Biochemist: The target is the bacterial response regulator ArlR: MKKILLIEDERNLHKVLNDYLQGEEIEIISAFDGEEGIKKAKELKPDVVILDLVLPKIQGMDVLRELKKDEVTKHIPIIIFTNLHDFNAIQESVECGVNCYLLKSDYKIEDLLKRVKQVIK

The starting nanobody, numbered sequentially along its chain, is: QVQLVETGGGLVQTGGSLRLSCKASGRTLRNGTMGWFRQAPGKERDFVAKILLIIGITTYADSVKGRFTISRDNASNMVYLLMNNLKPEDTAVYYCAAVRAVIVGGGGPEDFDYWGQGTQVTVSS

Predicted complex (target, then binder):
Amino acid sequence: MKKILLIEDERNLHKVLNDYLQGEEIEIISAFDGEEGIKKAKELKPDVVILDLVLPKIQGMDVLRELKKDEVTKHIPIIIFTNLHDFNAIQESVECGVNCYLLKSDYKIEDLLKRVKQVIK
Amino acid sequence: QVQLVETGGGLVQTGGSLRLSCKASGRTLRNGTMGWFRQAPGKERDFVAKILLIIGITTYADSVKGRFTISRDNASNMVYLLMNNLKPEDTAVYYCAAVRAVIVGGGGPEDFDYWGQGTQVTVSS
Repeated sequence: MKKILLIEDERNLHKVLNDYLQGEEIEIISAFDGEEGIKKAKELKPDVVILDLVLPKIQGMDVLRELKKDEVTKHIPIIIFTNLHDFNAIQESVECGVNCYLLKSDYKIEDLLKRVKQVIK
Repeated sequence: QVQLVETGGGLVQTGGSLRLSCKASGRTLRNGTMGWFRQAPGKERDFVAKILLIIGITTYADSVKGRFTISRDNASNMVYLLMNNLKPEDTAVYYCAAVRAVIVGGGGPEDFDYWGQGTQVTVSS
């Protein structure tokens, strides 16, 4: 059973992804803020993290830095999925070693899941 | 929808040089990744090089490092592959590829959504 940690404050995205994955050998672990996301990444050790950089409480870039510094989580592939279109955010994400950076405006959920499956196979 | 057109392939002697060009048209790839793959007969498409269009970072297959250079001209939507010191084992159909995502890890054919028709490069001894 593959585990996806989704760190995203918009609750309907979590529901849509769960609906798309019904009947598959893939589980969504939900985190709705950065603090919860860091905790669940360390405790549950998901196969991939989907991270929105725009989050309440702890900003998504700080979540990214934390996950890539920690020995428990630093090797977990991270896919950025965000509306933030910013040169510095993209550059820093690449420097941290994310797998890819996807804009929500460019990607339907089906396309996101296709890329996630390529990462966790 | 993005269309990719390769030019610049041909026959060249061992030790020679070629420059491939790829023009992208249709939807913008501004935050995207473009790259080159090659396929010898009976083989899979192999990664050659890629470039992150917005920040200009490049990645190369080990077999071409130091000999090939990928570059971009975002104003003209062009990507180039300068191939120096060509060897017979570089003989292949070369494909331009693109995706509207920043692809840092991976870099296999499955990471790219758009493909050109390919251009033949033949390196004779």

Structural biologist: All the structures and binding effects we discuss are computed, and none is measured.

Biochemist: The first round is N31Y, in the binder's CDR1. What happens?

Structural biologist: The modelled interface improves, so this design becomes the parent, the best so far. Asn31 lies against the target's His85 and Leu103. Tyrosine keeps both and also reaches Ile90, probably because its ring covers more of this largely nonpolar patch.

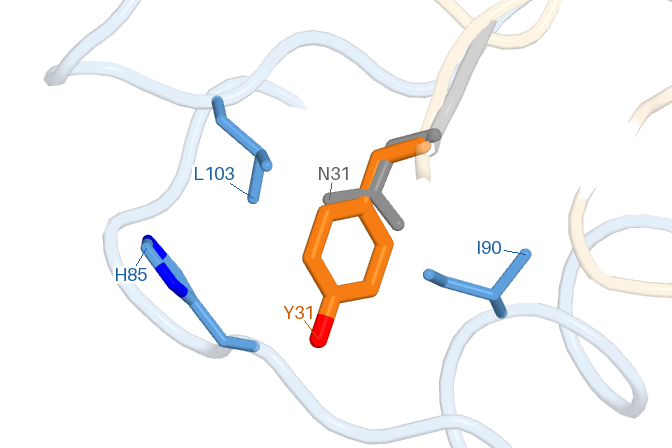
N31Y beside the target's His85, Ile90 and Leu103, with the old side chain gray, the new one orange and target residues blue. Throughout, dashed lines are the polar contacts of just the one model drawn; a bond that most other predictions lack is treated as absent in the text.

Biochemist: What about V102M, in CDR3?

Structural biologist: Predicted binding is about the same, and the parent stays. Like valine, methionine touches the target's Ile90 and Tyr101 and makes a backbone hydrogen bond to Tyr101, on a strand. The longer side chain finds no new partner, while the binder's Ile55 loses contact with target Gln91.

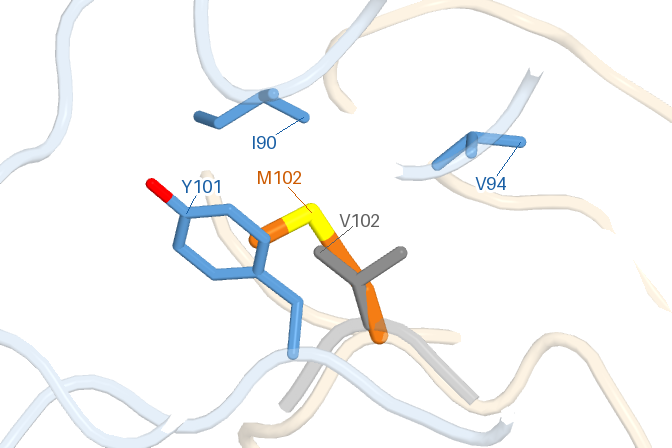
V102M with the target's Ile90, Val94 and Tyr101.

Biochemist: And V102R/D111E, both in CDR3?

Structural biologist: That is a far poorer predicted binder, and we drop it. In the parent, Val102 sits against target Ile90 and Tyr101, while Asp111 forms a salt bridge with target Arg115. The variant cannot be placed reliably. Burying arginine's charge at a nonpolar site may be costly, but the two effects cannot be separated.

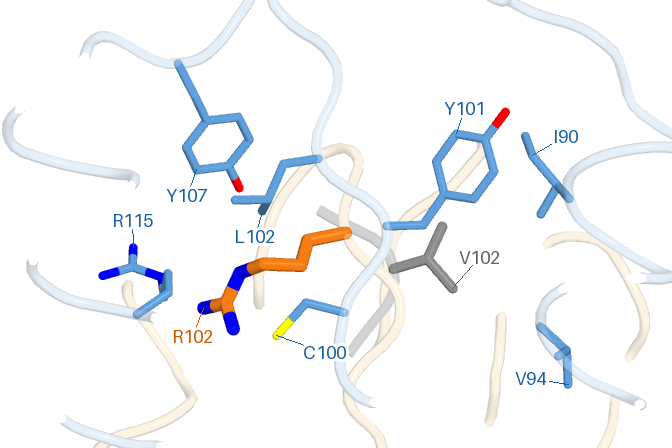
V102R amid target residues including Ile90, Val94 and Tyr101.

Biochemist: How does V104L fare, in the same loop?

Structural biologist: It is expected to reduce affinity, so valine stays. Leucine retains contact with the target's Val94 and Val98 and the backbone hydrogen bond to Asn99, but no longer nestles against Asn99. The binder's Ile55 also loses target Gln91. The site seems to suit the shorter side chain.

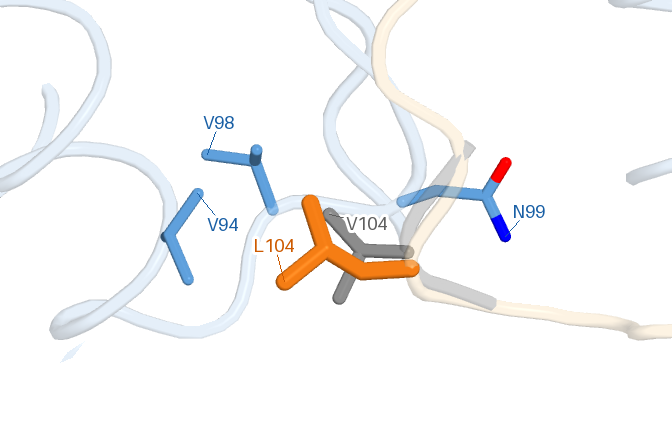
V104L with the target's Val94, Val98 and Asn99.

Biochemist: Back in CDR1, what does Y31R do?

Structural biologist: The predicted effect is negative, and we keep tyrosine. Arginine touches only the target's Leu103, giving up His85 and Ile90. A flexible, charged chain apparently covers this patch less well than a flat ring.

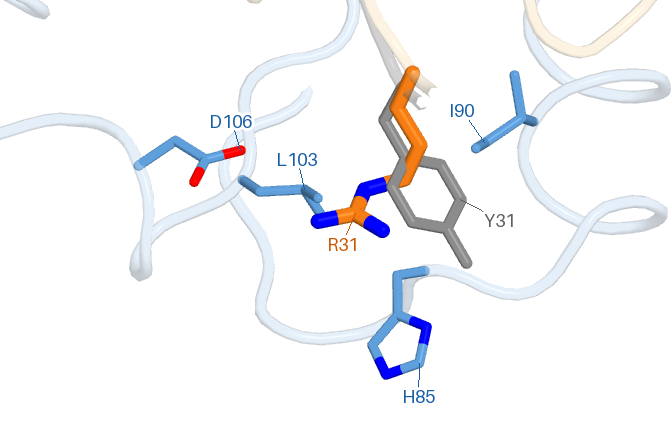
Y31R with the target's His85, Ile90, Leu103 and Asp106.

Biochemist: Next is E110N, in CDR3.

Structural biologist: Expected affinity hardly moves, so the parent stands. Glu110 rests against Gln118 on a target helix, whereas the shorter asparagine only grazes it. That contact and the negative charge probably contribute little.

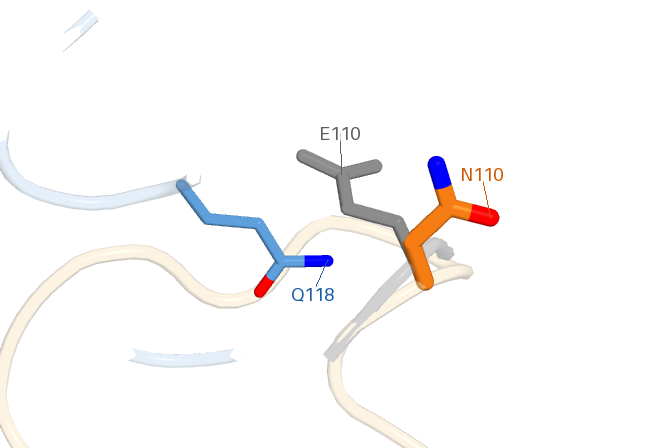
E110N beside the target's Gln118.

Biochemist: What comes of I103P/D111Y, again in CDR3?

Structural biologist: The modelled interface deteriorates sharply, and neither substitution is kept. The parent's Ile103 and Asp111 both engage target Arg115, but this variant has no dependable bound structure. Proline could distort the backbone between the binder's hydrogen-bonded residues 102 and 104, although the bulky tyrosine may also be responsible.

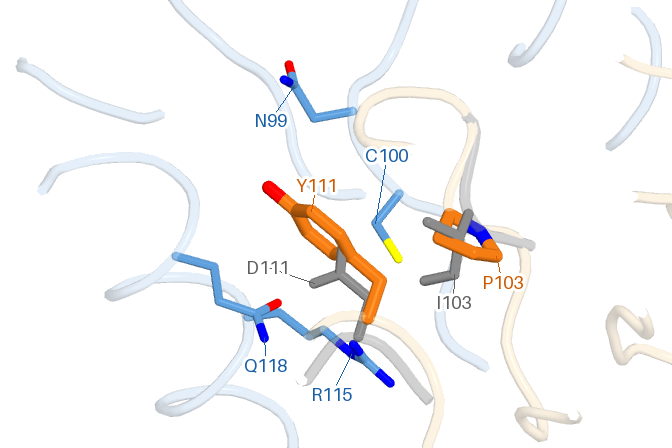
I103P/D111Y near the target's Asn99, Cys100, Arg115 and Gln118.

Biochemist: And I103A/D113R, in that loop too?

Structural biologist: This is expected to be a much weaker binder, so we discard it. Alanine removes most of the side chain that leans on target Arg115, and arginine reverses the charge of Asp113, which only brushes target Tyr107 and Lys114. With no trustworthy placement for the variant, the cause remains open.

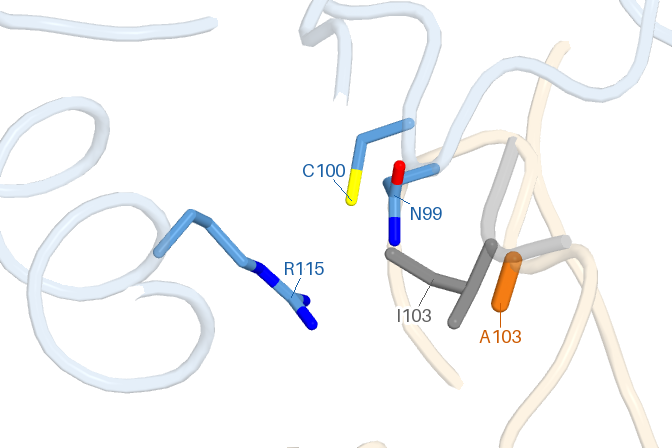
I103A with the target's Asn99, Cys100 and Arg115.

Biochemist: What does D111R do by itself?

Structural biologist: It is expected to enhance affinity, and gives us a new parent. The salt bridge to target Arg115 disappears, though the binder's backbone still hydrogen-bonds to that residue. Arg111 adds hydrogen bonds to the side chain and backbone of target Asn99. Meanwhile, the binder's Ile103 leaves Arg115, and its Gly105 loses a backbone bond to Asn99. Arginine's long reach and hydrogen-bond donors seem to outweigh those losses.

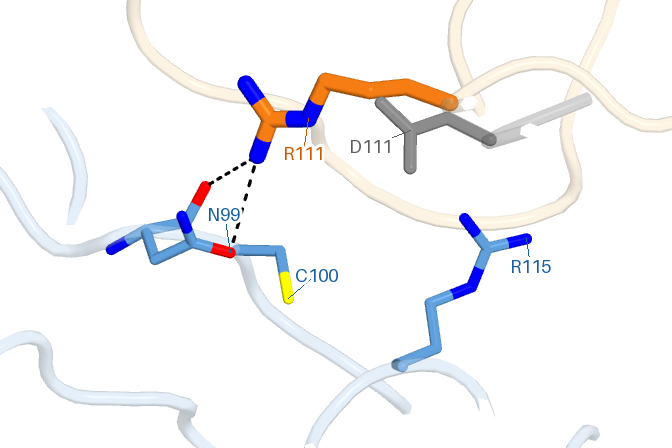
D111R with the target's Asn99, Cys100 and Arg115.

Biochemist: How about Y31F, in CDR1?

Structural biologist: The predicted effect is neutral, and tyrosine remains. Phenylalanine meets the same target residues, His85, Ile90 and Leu103. This suggests that the ring does the work and the hydroxyl is dispensable.

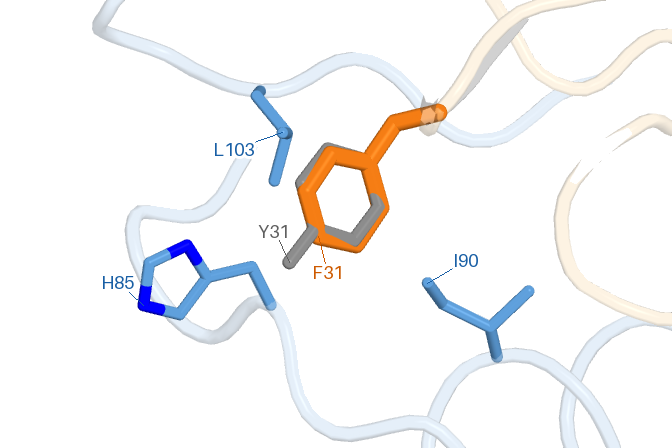
Y31F with the target's His85, Ile90 and Leu103.

Biochemist: What follows from A101S, in CDR3?

Structural biologist: It makes a far poorer predicted binder, so alanine stays. Ala101 lies against the target's Tyr107. Serine keeps that contact and adds hydrogen bonds to it, but the binder's Val102 loses target Ile90. Perhaps the hydroxyl is costly to strip of water or shifts the loop, though the contacts do not fully explain so large a drop.

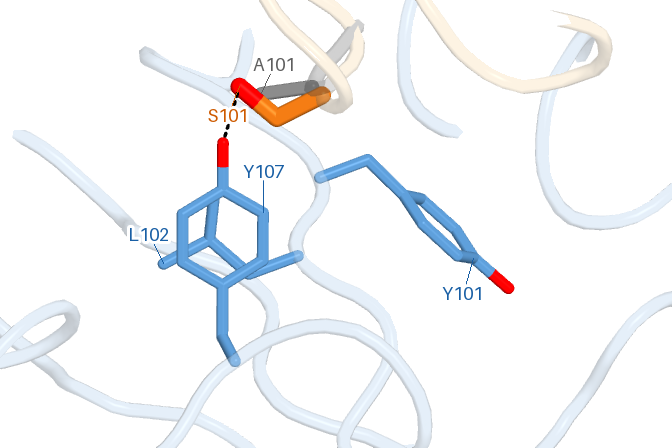
A101S with the target's Tyr101, Leu102 and Tyr107.

Biochemist: Now I55L/V102I, which changes CDR2 and CDR3 together.

Structural biologist: This is expected to be a stronger binder, and both substitutions enter the parent. Leu55 keeps isoleucine's contacts with Phe87, Gln91 and Val94 along a target helix and adds Ile90. Ile102 preserves valine's contacts with target Ile90 and Tyr101, including the backbone bond. The pair may fill the space around Ile90 more snugly, but neither can be credited alone.

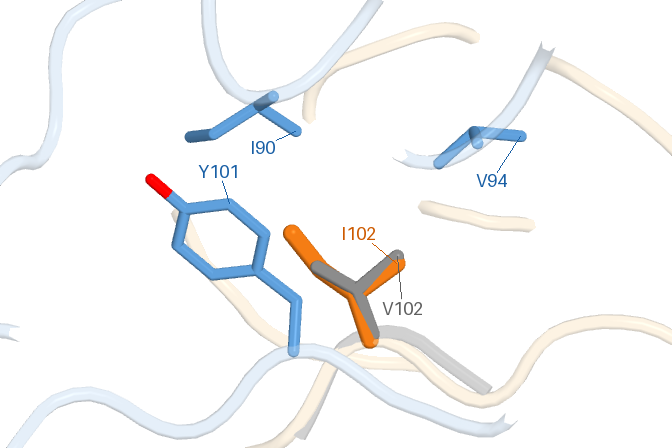
V102I with the target's Ile90, Val94 and Tyr101.

Biochemist: And I57D/D113Y, in CDR2 and CDR3 respectively?

Structural biologist: The modelled interface deteriorates, so the parent is retained. Binder residue 57 only skims target Val94 as either isoleucine or aspartate. In this parent, Asp113 forms a salt bridge with target Arg115, whereas tyrosine finds no lasting partner. The binder's Arg100 also fits less closely against target Asp106. The lost bridge is a plausible cause, but so is the new charge near Val94.

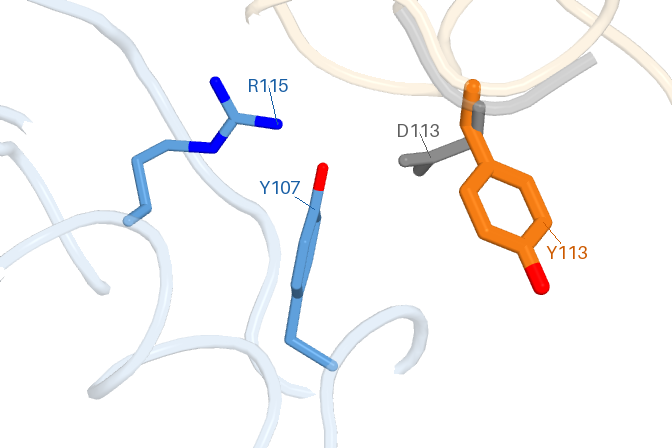
D113Y with the target's Tyr107 and Arg115.

Biochemist: What is the effect of R100K, in CDR3?

Structural biologist: Predicted affinity is essentially unchanged, and we keep arginine. Arg100 lies against target Asp106 and forms a salt bridge with it, while lysine makes only glancing contact with Asp106 and Tyr107. The bridge may be worth little, or a nearby positive charge may suffice.

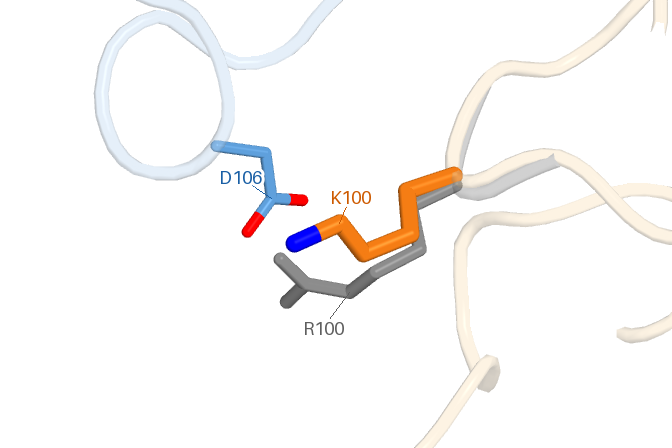
R100K beside the target's Asp106.

Biochemist: How does I57W do, in CDR2?

Structural biologist: It is neither a better nor a poorer predicted binder, so the parent holds. Isoleucine scarcely reaches target Val94, whereas tryptophan spreads over Gln91, Val94 and Glu95. The contacts do not explain why this brings no gain.

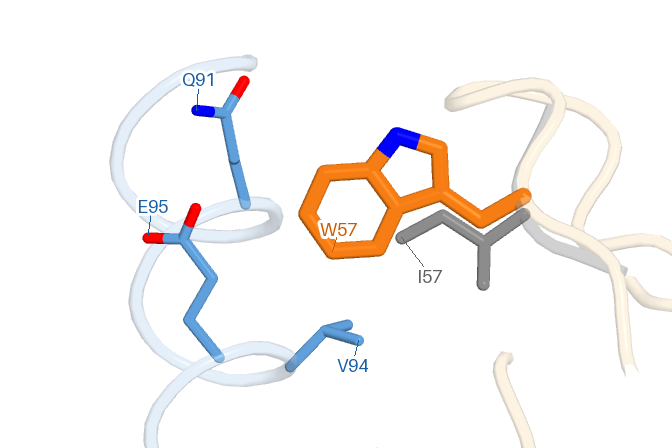
I57W with the target's Gln91, Val94 and Glu95.

Biochemist: And L52R, also in CDR2?

Structural biologist: The predicted effect is strongly negative, and leucine stays. Leu52 sits against the target's Val94, but arginine makes no stable contact with the target, and the binder's Ile54 loses target Ile90. A long, charged side chain probably disrupts this hydrophobic cluster.

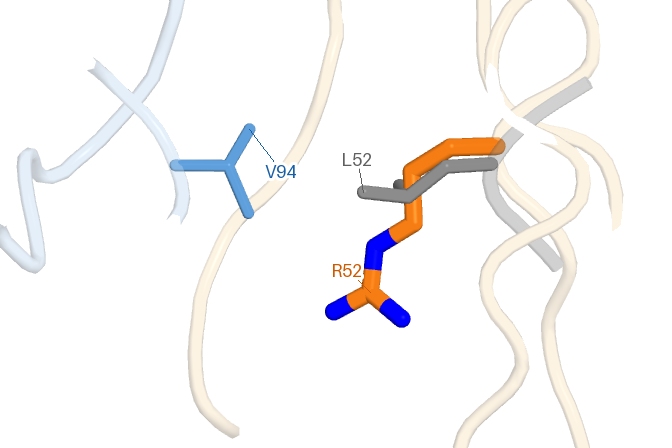
L52R beside the target's Val94.

Biochemist: Which design comes out best overall?

Structural biologist: The one carrying N31Y/I55L/V102I/D111R. It is a far better predicted binder than the start, with a confidently modelled interface.

Its sequence is: QVQLVETGGGLVQTGGSLRLSCKASGRTLRYGTMGWFRQAPGKERDFVAKILLILGITTYADSVKGRFTISRDNASNMVYLLMNNLKPEDTAVYYCAAVRAIIVGGGGPERFDYWGQGTQVTVSS

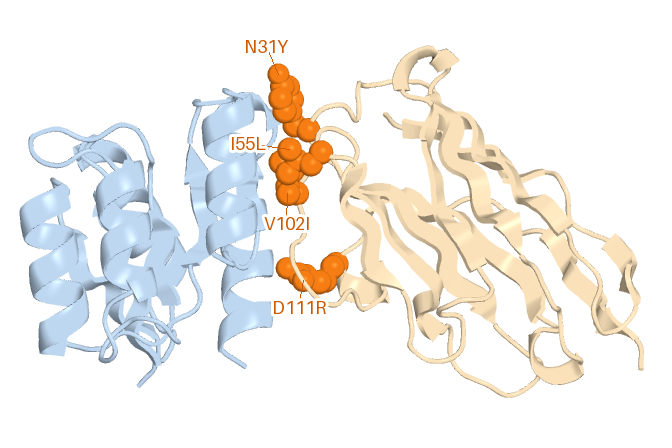
The final complex, with the target pale blue, the binder pale orange and side chains that differ from the start as orange spheres.

Biochemist: So what does this target want from a binder?

Structural biologist: The predictions favor nonpolar cover for the target's helical face at Phe87, Ile90 and Val94, supplied by the binder's Leu52, Ile54, Leu55 and Ile102. They also favor an aromatic ring at binder position 31, tyrosine or phenylalanine, spanning target His85, Ile90 and Leu103.

In CDR3, binder residues 102 and 104 make backbone hydrogen bonds to target Tyr101 and Asn99. Compact side chains are preferred alongside, with alanine at 101 and valine at 104. The polar contacts favored are arginine at binder position 111, reaching target Asn99, and, less certainly, aspartate at 113, paired with target Arg115. The binder tolerates tryptophan at 57, lysine at 100 and asparagine at 110 without predicted gain.

The substitutions to avoid in the binder are arginine at 31 or 52, serine at 101 and leucine at 104. Arginine at 102 and proline or alanine at 103 are suspect too, though they appear only in pairs. Overall, the predictions favor a close fit to the nonpolar patch, and extra hydrogen bonds or bulk do not by themselves ensure a gain.